Side-chain swaps in a minibinder for a Peptidase M15C domain-containing protein

The target is a Peptidase M15C domain-containing protein.

Target sequence: MRLSRKQMIFSANIADLIHFANSVGVGLTFGEAYRTMYQQKQYLATGKSRTLNSNHLKRLAVDFNFFIKGKLTYNKKVLQSIGDYWESLHPKNKWGGNWRFRDTPHFEMKE

Starting minibinder sequence: ESLRERFLRLMAQTIASPEEREIFEERKKRVGELQDEGYDEDSDEYIARFMKILAELYVALRKARRREAYGDENYEAALAAQ

Backbone model:
């Protein structure tokens, strides 16, 4: 499958996720989406990432900030249902909140 | 108005079929049971439990609405094609 088709599927699933969040009363704002190779190298050098192969480089990842009752939250327990919904939309969808190095804002489609 | 009351009010306005009504009433019962457990409604435990009920309701309603739009045979074929 071509990268652009994956990006279109990812974008459609992100729209679904935003709609879900809005429908259940959860506010969200965008964090980081596209990341350049230059930025990725800086992340690796400073310990913010462990790889040069991030899905942010491929426009297959986005971060969100979530607000419940107007309060920003990164809490895995609170956000678990949103992460599970994301993973239910496509077999390649992964929520960073389930990772060993937890990243609850992070939503991606694996290549 | 509490988050619980707002959710129930808004969702009730969207119900369009007997199946959707049954799905909604089942989840409303589960919200009542959660309320009876005596959680602090601002606690992480309550919010996580409440959000799980909302997510399940959203998914169940979406499935019911797809069946209503496509019919049972078409819904099964559409599901198998994904």
């Amino acid at each position: 499958m071509r990268l652009s088709r994956k990006q279109m599927i990812f974008s459609a699933n992100i729209a679904d996720l935003i709609h879900f969040a809005n429908s259940v009363g959860v506010g969200l704002t965008f964090g980081e989406a596209y990341r350049t190779m230059y930025q990725q190298k800086q992340y690796l050098a400073t310990g913010k990432s462990r790889t040069l192969n991030s899905n942010h480089l491929k426009r297959l990842a986005v971060d969100f900030n979530f607000f419940i009752k107007g309060k920003l939250t990164y809490n895995k327990k609170v956000l678990q249902s949103i992460g599970d919904y994301w993973e239910s939309l496509h077999p390649k969808n992964k929520w960073g909140g389930n990772w060993r190095f937890r990243d609850t804002p992070h939503f991606e489609m694996k290549e | 108005e509490s988050l619980r009351e707002r959710f129930l009010r808004l969702m009730a306005q969207t119900i369009a079929s007997p199946e959707e009504r049954e799905i909604f009433e089942e989840r409303k019962k589960r919200v009542g049971e959660l309320q009876d457990e005596g959680y602090d409604e601002d606690s992480d435990e309550y919010i996580a439990r409440f959000m799980k009920i909302l997510a399940e309701l959203y998914v169940a309603l979406r499935k019911a609405r797809r069946r209503e739009a496509y019919g049972d045979e078409n819904y099964e074929a559409a599901l198998a094609a994904q």

All structures and effects on binding described here come from computer prediction, not measurement.

The first variant makes the swaps Arg4Glu + Tyr58Phe in the binder. Arg4, on helix 1, has no lasting contact with the target, while Tyr58, on helix 3, lies against the target's Phe20, Ser23 and Tyr85. The modelled interface improves, and both swaps are kept. Phe58 retains those partners and adds the target's His19, though binder residues 51 and 52 lose contacts. This largely aromatic patch may prefer a ring with no hydroxyl to bury, but Glu4, also out of contact, could contribute through its charge.

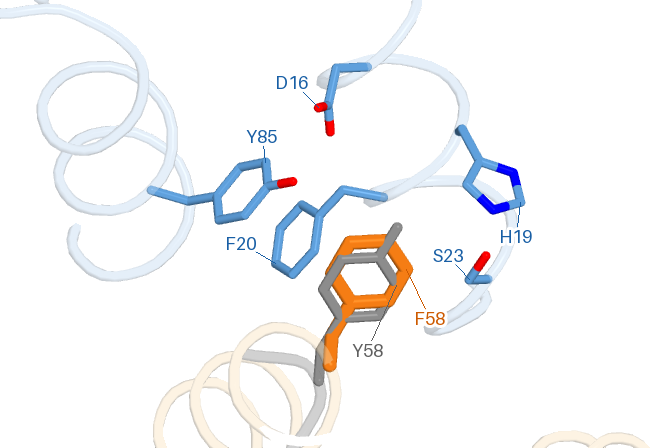
Tyr58Phe beside the target's Asp16, His19, Phe20, Ser23 and Tyr85, with the old side chain gray, the new one orange and target residues blue. Throughout, dashed lines are the polar contacts of just the one model drawn; the text goes by what most predictions agree on, which may be fewer bonds.

Next comes Ala55Ser, at a helix 3 position whose methyl group rests on the target's Phe20. The modelled interface deteriorates sharply, and the binder can no longer be placed with confidence. The likely cost is a hydroxyl pressed against a nonpolar ring, along with serine's weaker preference for helices. Ala55 stays.

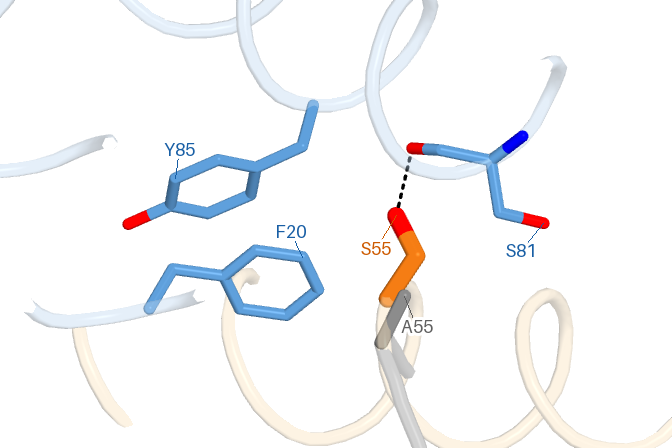
Ala55Ser with the target's Phe20, Ser81 and Tyr85.

Met51Leu changes a helix 3 residue that touches the target's Val26. Here the modelled interface improves, making this the best design so far. Leu51 reaches both Val24 and Val26 of the target, and the binder's Lys52 regains a backbone hydrogen bond to target Ser81. Leucine is as nonpolar as methionine but less flexible, and its forked end probably fits the two valines better.

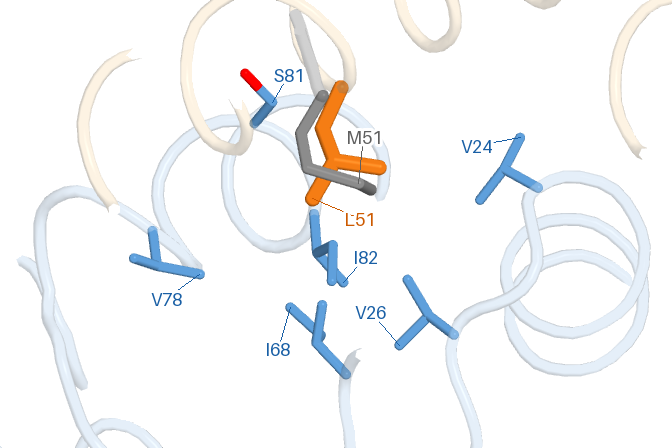
Met51Leu among the target's Val24, Val26, Ile68, Val78, Ser81 and Ile82.

In Leu10Gln + Leu51Lys, two binder leucines change: Leu10 meets the target's Ser23, and Leu51 sits against its Val24 and Val26. The modelled interface deteriorates severely, with no reliable docking, so both leucines remain. Burying a lysine charge among valines is the likelier cause, although the swaps are not tested separately.

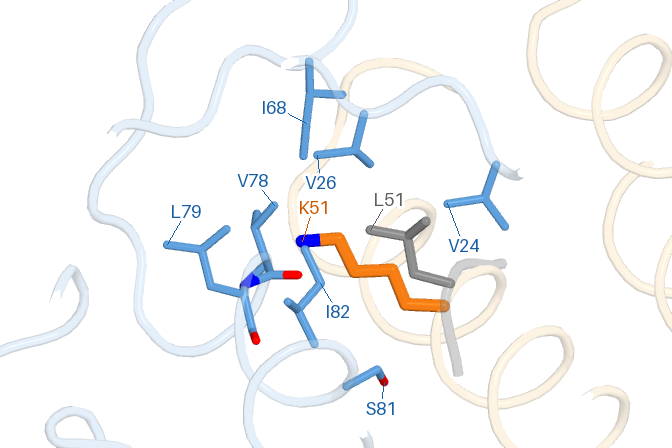
Leu51Lys, laid onto the earlier design's pose, near the target's Val24, Val26, Ile68, Val78 and Ile82.

Lys52Leu replaces the binder residue that shares a backbone hydrogen bond with the target's Ser81. The modelled interface deteriorates, and Lys52 is retained. Leu52 still touches Ser81, but the hydrogen bond is gone. Since that bond involves the backbone, the swap may slightly alter how the helix sits, and a small polar serine offers leucine little in return.

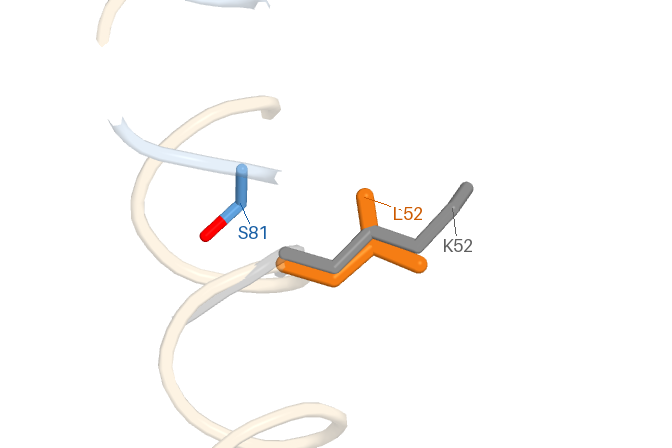
Lys52Leu next to the target's Ser81.

The following variant is Leu3Met + Leu54Ile. The binder's Leu3 contacts the target's Gly25 and Lys69, and its Leu54 contacts target Val24. With this pair the modelled interface improves, and both are carried forward. Met3 keeps only Lys69, Ile54 stays on Val24, and the binder's Phe7 now joins it there. Closer nonpolar packing around that valine is a plausible reason, though neither swap can be credited alone.

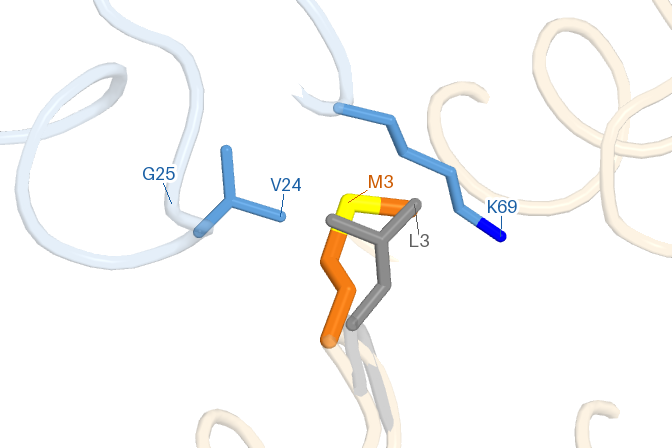
Leu3Met with the target's Val24, Gly25 and Lys69.

Arg66Tyr + Ala77Glu alters binder positions on helices 3 and 4, neither of which holds a contact with the target. The modelled interface improves, so the pair enters the best design so far. The new residues also stay clear of the target. Elsewhere, the binder's Arg6 gains a hydrogen bond to the backbone of target Asn22, Arg6 and Leu10 touch target Ser23, and Phe7 leaves target Val24. The effect appears indirect, and the contacts do not reveal its cause.

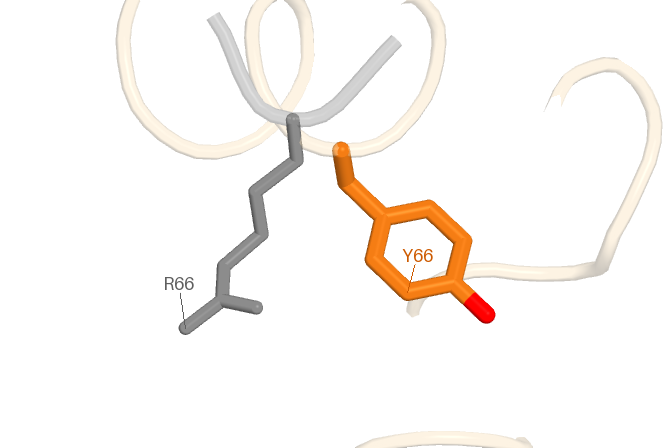
Arg66Tyr, with no target residue near enough to be drawn.

Met3Lys + Arg62Lys involves the binder's Met3, which touches target Lys69, and Arg62, which forms a salt bridge with target Asp16 and leans on target Leu89. The modelled interface is essentially unchanged, and the variant is not adopted. Lys3 loses its contact, while Lys62 preserves both of arginine's interactions. This suggests that either positive side chain can serve Asp16, and that the contact at position 3 matters little.

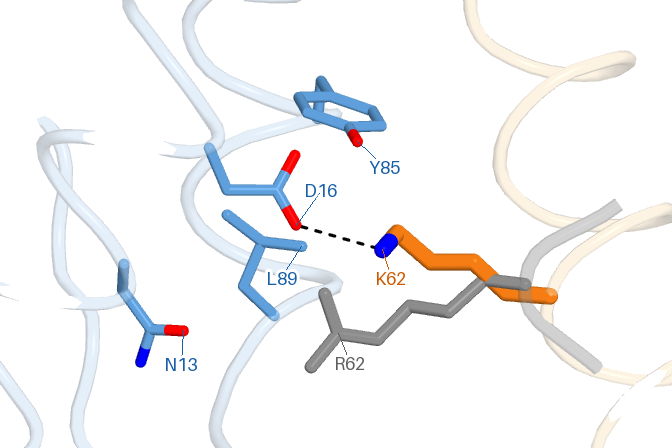
Arg62Lys with the target's Asn13, Asp16, Tyr85 and Leu89.

Now consider Leu51Ile + Leu79Val. The binder's Leu51 currently touches target Val24, while Leu79, on helix 4, rests against target Leu89 and has a backbone hydrogen bond with target His90. The modelled interface deteriorates, and the leucines stay. Ile51 contacts the target's Phe20, Val24 and Ser81, but Val79 only touches His90, losing both Leu89 and the hydrogen bond. A weaker hold by helix 4 could explain this, as could placing two residues that branch close to the backbone in helices.

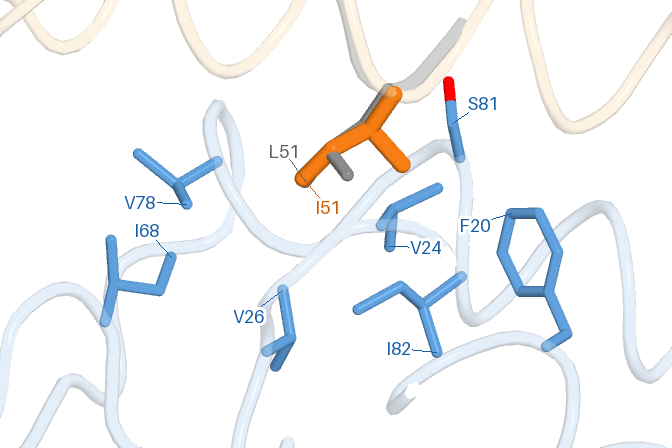
Leu51Ile with the target's Phe20, Val24, Val26 and Ser81.

Four swaps come together in Arg6Glu + Phe7Tyr + Leu10Lys + Ala55Met. The binder's Arg6, Phe7 and Leu10 all meet target Ser23, Phe7 only faintly, and Arg6 also bonds to the backbone of target Asn22. Ala55 touches the target's Phe20 and Ser81. The modelled interface improves, and all four are kept. Glu6 and Lys10 make no lasting contact, but Tyr7 covers the target's Val24 and Gly25, and the binder's Met11 takes up Ser23. Met55 extends to target Tyr85 while keeping alanine's partners. Its long nonpolar chain may fill space beside the aromatic rings, although its share of the gain is unknown. That position 10 accepts lysine also points to Lys51 as the earlier problem.

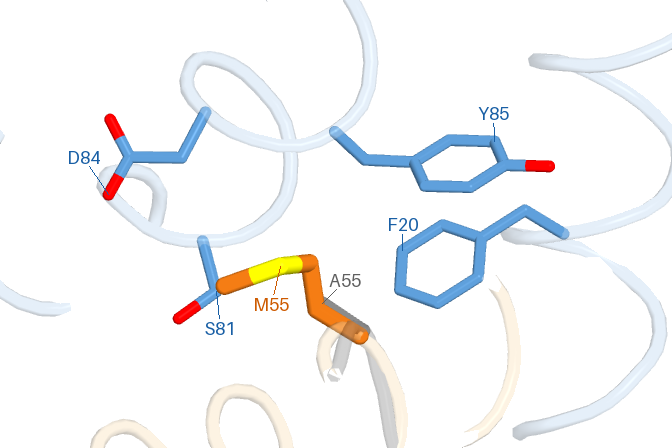
Ala55Met with the target's Phe20, Ser81, Asp84 and Tyr85.

Leu79Ala + Gln82Met changes the binder's C-terminal end, where Leu79 engages the target's Leu89 and His90, and Gln82 touches target Ile9. There is a large deterioration in the modelled interface, and neither swap is kept. Both new residues lose touch with the target, and the binder's distant Met11 and Phe50 lose contacts too. Alanine is probably too short to reach Leu89, so this end may help seat the whole binder.

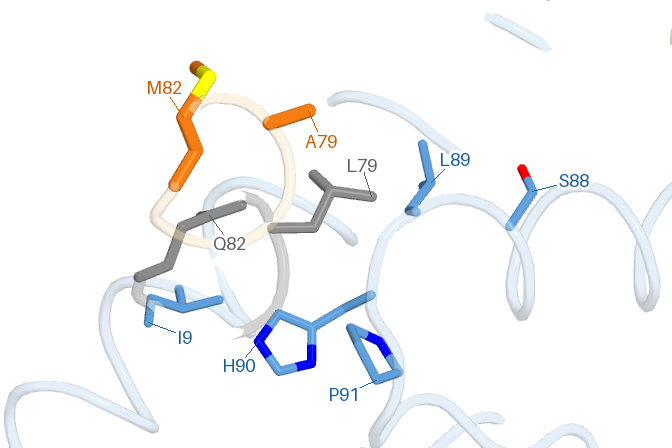
Leu79Ala + Gln82Met with the target's Ile9, Leu89, His90 and Pro91.

Another variant combines Ile54Lys + Phe58Tyr + Arg62Lys + Leu79Ile. On the target, these binder residues meet, respectively, Val24; Phe20, Ser23 and Tyr85; Asp16 and Leu89; and Leu89 and His90. The modelled interface deteriorates, leaving the best design so far in place. Lys54 adds a hydrogen bond to the Val24 backbone, Tyr58 keeps the same partners, and Lys62 holds the salt bridge while trading Leu89 for a hydrogen bond to Tyr85. Ile79 disengages, as do the binder's Tyr7 and Met11. The added polar bonds apparently do not make up for the lost packing.

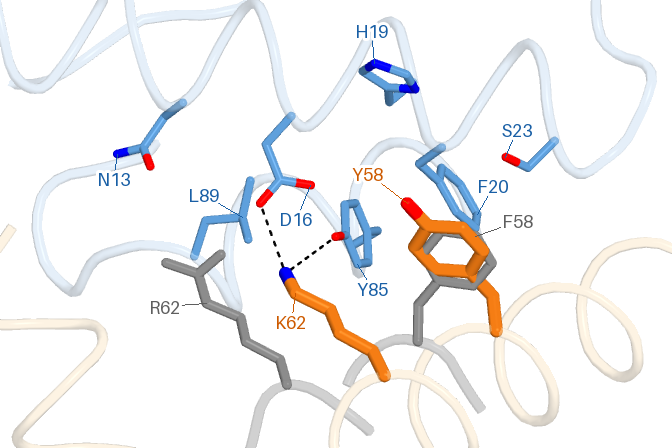
Phe58Tyr + Arg62Lys with the target's Asp16, Phe20, Ser23, Tyr85 and Leu89.

Tyr7Asn + Met11Glu + Glu41Val + Met55Leu spans several binder segments. Tyr7 and Met11 cover the target from Ser23 to Gly25, Glu41 has a backbone hydrogen bond with target Lys69, and Met55 meets the target's Phe20, Ser81 and Tyr85. The modelled interface deteriorates so far that no trustworthy arrangement emerges, and the variant is dropped. Helix 1 gives up nonpolar surface and the loop loses a negative charge near a target lysine. Either could matter, and Leu55 cannot be judged separately.

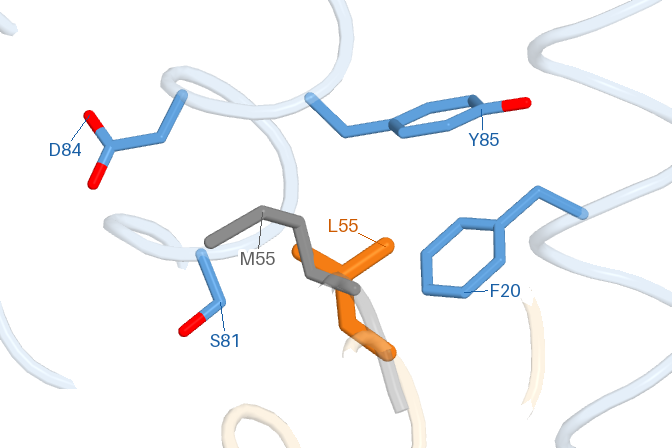
Met55Leu with the target's Phe20, Ser81, Asp84 and Tyr85.

With Leu79Met + Ala80Asp, the binder positions in question are Leu79, against the target's Leu89 and His90, and Ala80, which grazes target Pro91. The modelled interface deteriorates markedly, and the pair is discarded. Met79 merely brushes Leu89 and Pro91, without the hydrogen bond, and Asp80 makes no contact. Leucine's shape may matter beyond its nonpolar character, or a charge beside the proline may push the helix away.

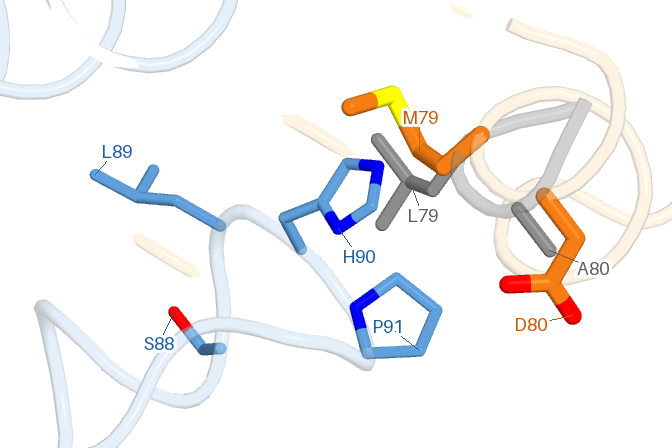
Leu79Met + Ala80Asp with the target's Ser88, Leu89, His90 and Pro91.

Phe58Tyr + Val59Asp changes binder neighbours that both touch target Tyr85, with Phe58 also meeting the target's Phe20 and Ser23. The result is a steep deterioration of the modelled interface, so neither is retained. Tyr58 hydrogen bonds to the target backbone at Asp16 and Phe20, and Asp59 stays against Tyr85. However, the binder shifts, and its Ile47, Phe50 and Leu51 lose nonpolar contacts. Accommodating a hydroxyl and a charge in this aromatic patch probably pulls helix 3 out of position.

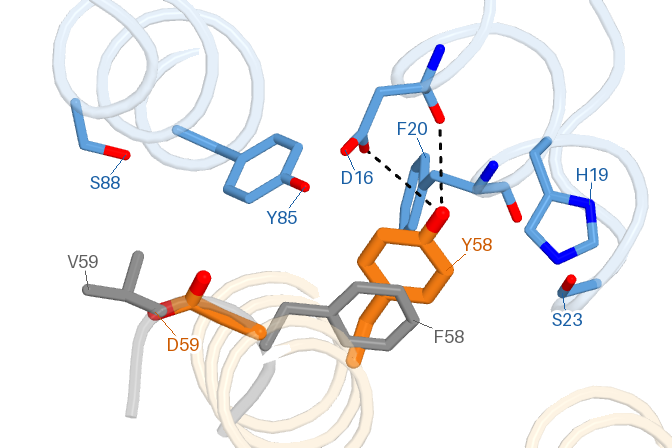
Phe58Tyr + Val59Asp with the target's Asp16, His19, Phe20 and Tyr85.

Phe58Leu + Val59Arg swaps the same binder pair, which lies over the target's Phe20, Ser23 and Tyr85. The modelled interface deteriorates drastically, leaving the binder's placement uncertain, and Phe58 and Val59 remain. Leucine lacks the broad ring face, while arginine brings bulk and charge to Tyr85. Both charges have now fared badly at position 59, though each came with a change at 58.

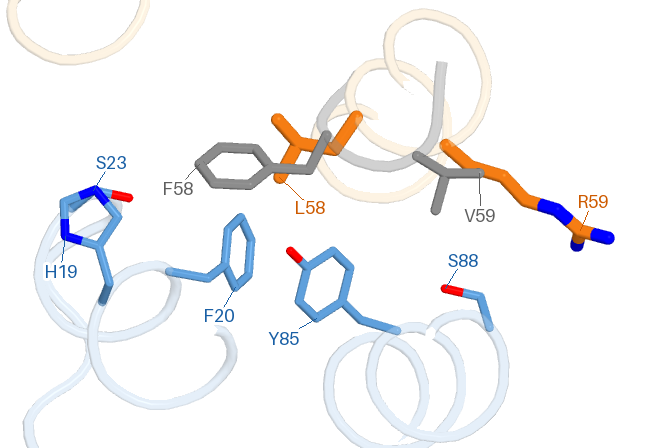
Phe58Leu + Val59Arg with the target's His19, Phe20, Ser23, Tyr85 and Ser88.

In Phe50Leu + Met55Leu + Leu79Met + Ala80Pro, the binder's Phe50 starts on target Val24, Met55 on the target's Phe20, Ser81 and Tyr85, and Leu79 and Ala80 along the target's Leu89 to Pro91. The modelled interface deteriorates greatly, and the swaps are set aside. Leu55 keeps methionine's partners, but the other three lose contact and the binder moves. The smaller side chain at 50 and a helix-disrupting proline at 80 are plausible contributors.

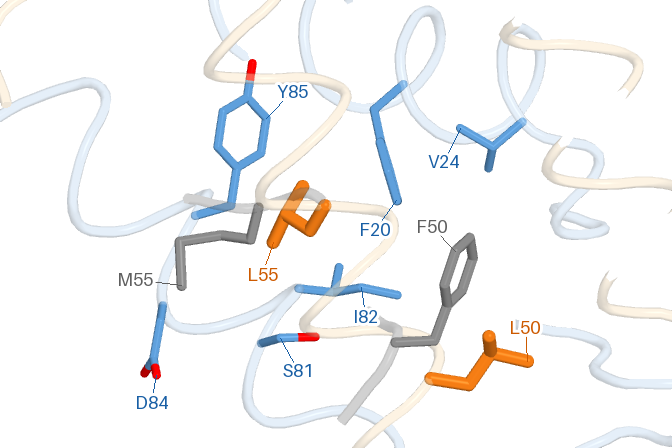
Met55Leu + Phe50Leu with the target's Phe20, Val24, Ser81 and Tyr85.

Phe50Ile + Leu79Pro replaces the binder's ring on target Val24 and its leucine at the target's Leu89 and His90. The modelled interface deteriorates strongly, and the pair is not kept. Ile50 no longer meets Val24, nor does the binder's Leu51, and Pro79 only skims Leu89. Proline tends to distort a helix, and isoleucine lacks phenylalanine's reach, so two separate footholds probably weaken together.

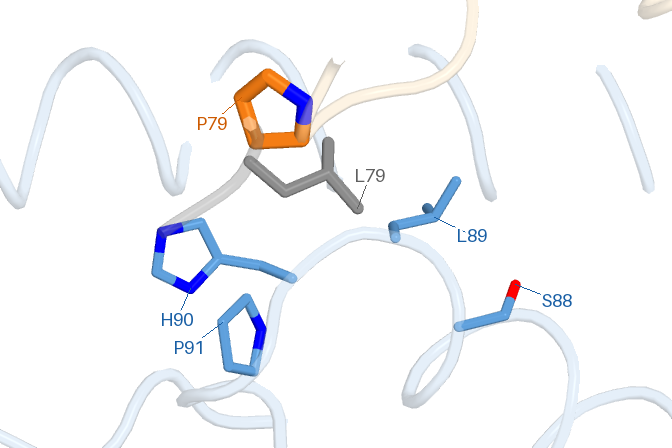
Leu79Pro with the target's Ser88, Leu89, His90 and Pro91.

The best design overall is the one completed by Arg6Glu + Phe7Tyr + Leu10Lys + Ala55Met, which also carries Leu3Met, Arg4Glu, Met51Leu, Leu54Ile, Tyr58Phe, Arg66Tyr and Ala77Glu. Its modelled interface is confidently predicted and much improved over the start.

Final minibinder sequence: ESMEEEYLRKMAQTIASPEEREIFEERKKRVGELQDEGYDEDSDEYIARFLKIIMELFVALRKARYREAYGDENYEEALAAQ

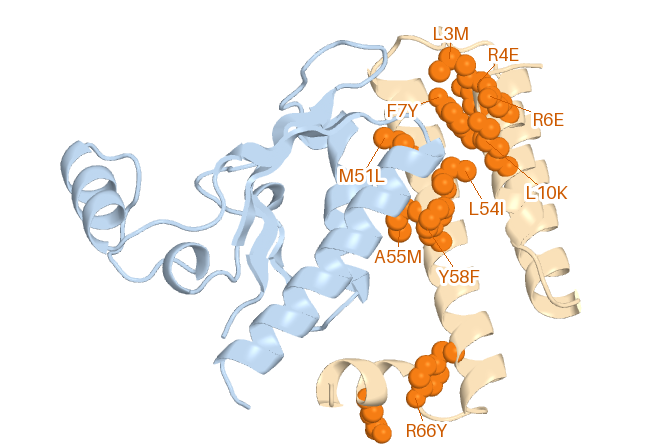
The final complex, with the target pale blue, the binder pale orange and side chains that differ from the start as orange spheres.

For this target, the predictions favor a nonpolar face on binder helix 3. Phe50, Leu51 and Ile54 gather around the target's Val24, with Leu51 also reaching Val26, while Met55, Phe58 and Val59 cover the patch formed by the target's Phe20 and Tyr85. The binder's Tyr7 and Met11 extend this cover from helix 1. Single swaps support leucine over methionine at 51, lysine over leucine at 52, and avoiding serine at 55. The other preferences are inferred from grouped swaps.

Around that face, the predicted complex pairs binder Arg62 with target Asp16, where lysine also appears to serve. The binder's Glu41, Asp42, Asp44 and Glu45 make polar contacts with the target's Lys69, Asn75 and Lys77, though their individual importance is untested. On helix 4, the predictions favor keeping Leu79 against the target's Leu89 and His90, since the modelled interface deteriorates in every variant that replaces it, always alongside other swaps. They disfavor charges at binder positions 51, 54 and 59, losing the rings at 7, 50 and 58, prolines in helix 4, and trading nonpolar packing for extra hydrogen bonds.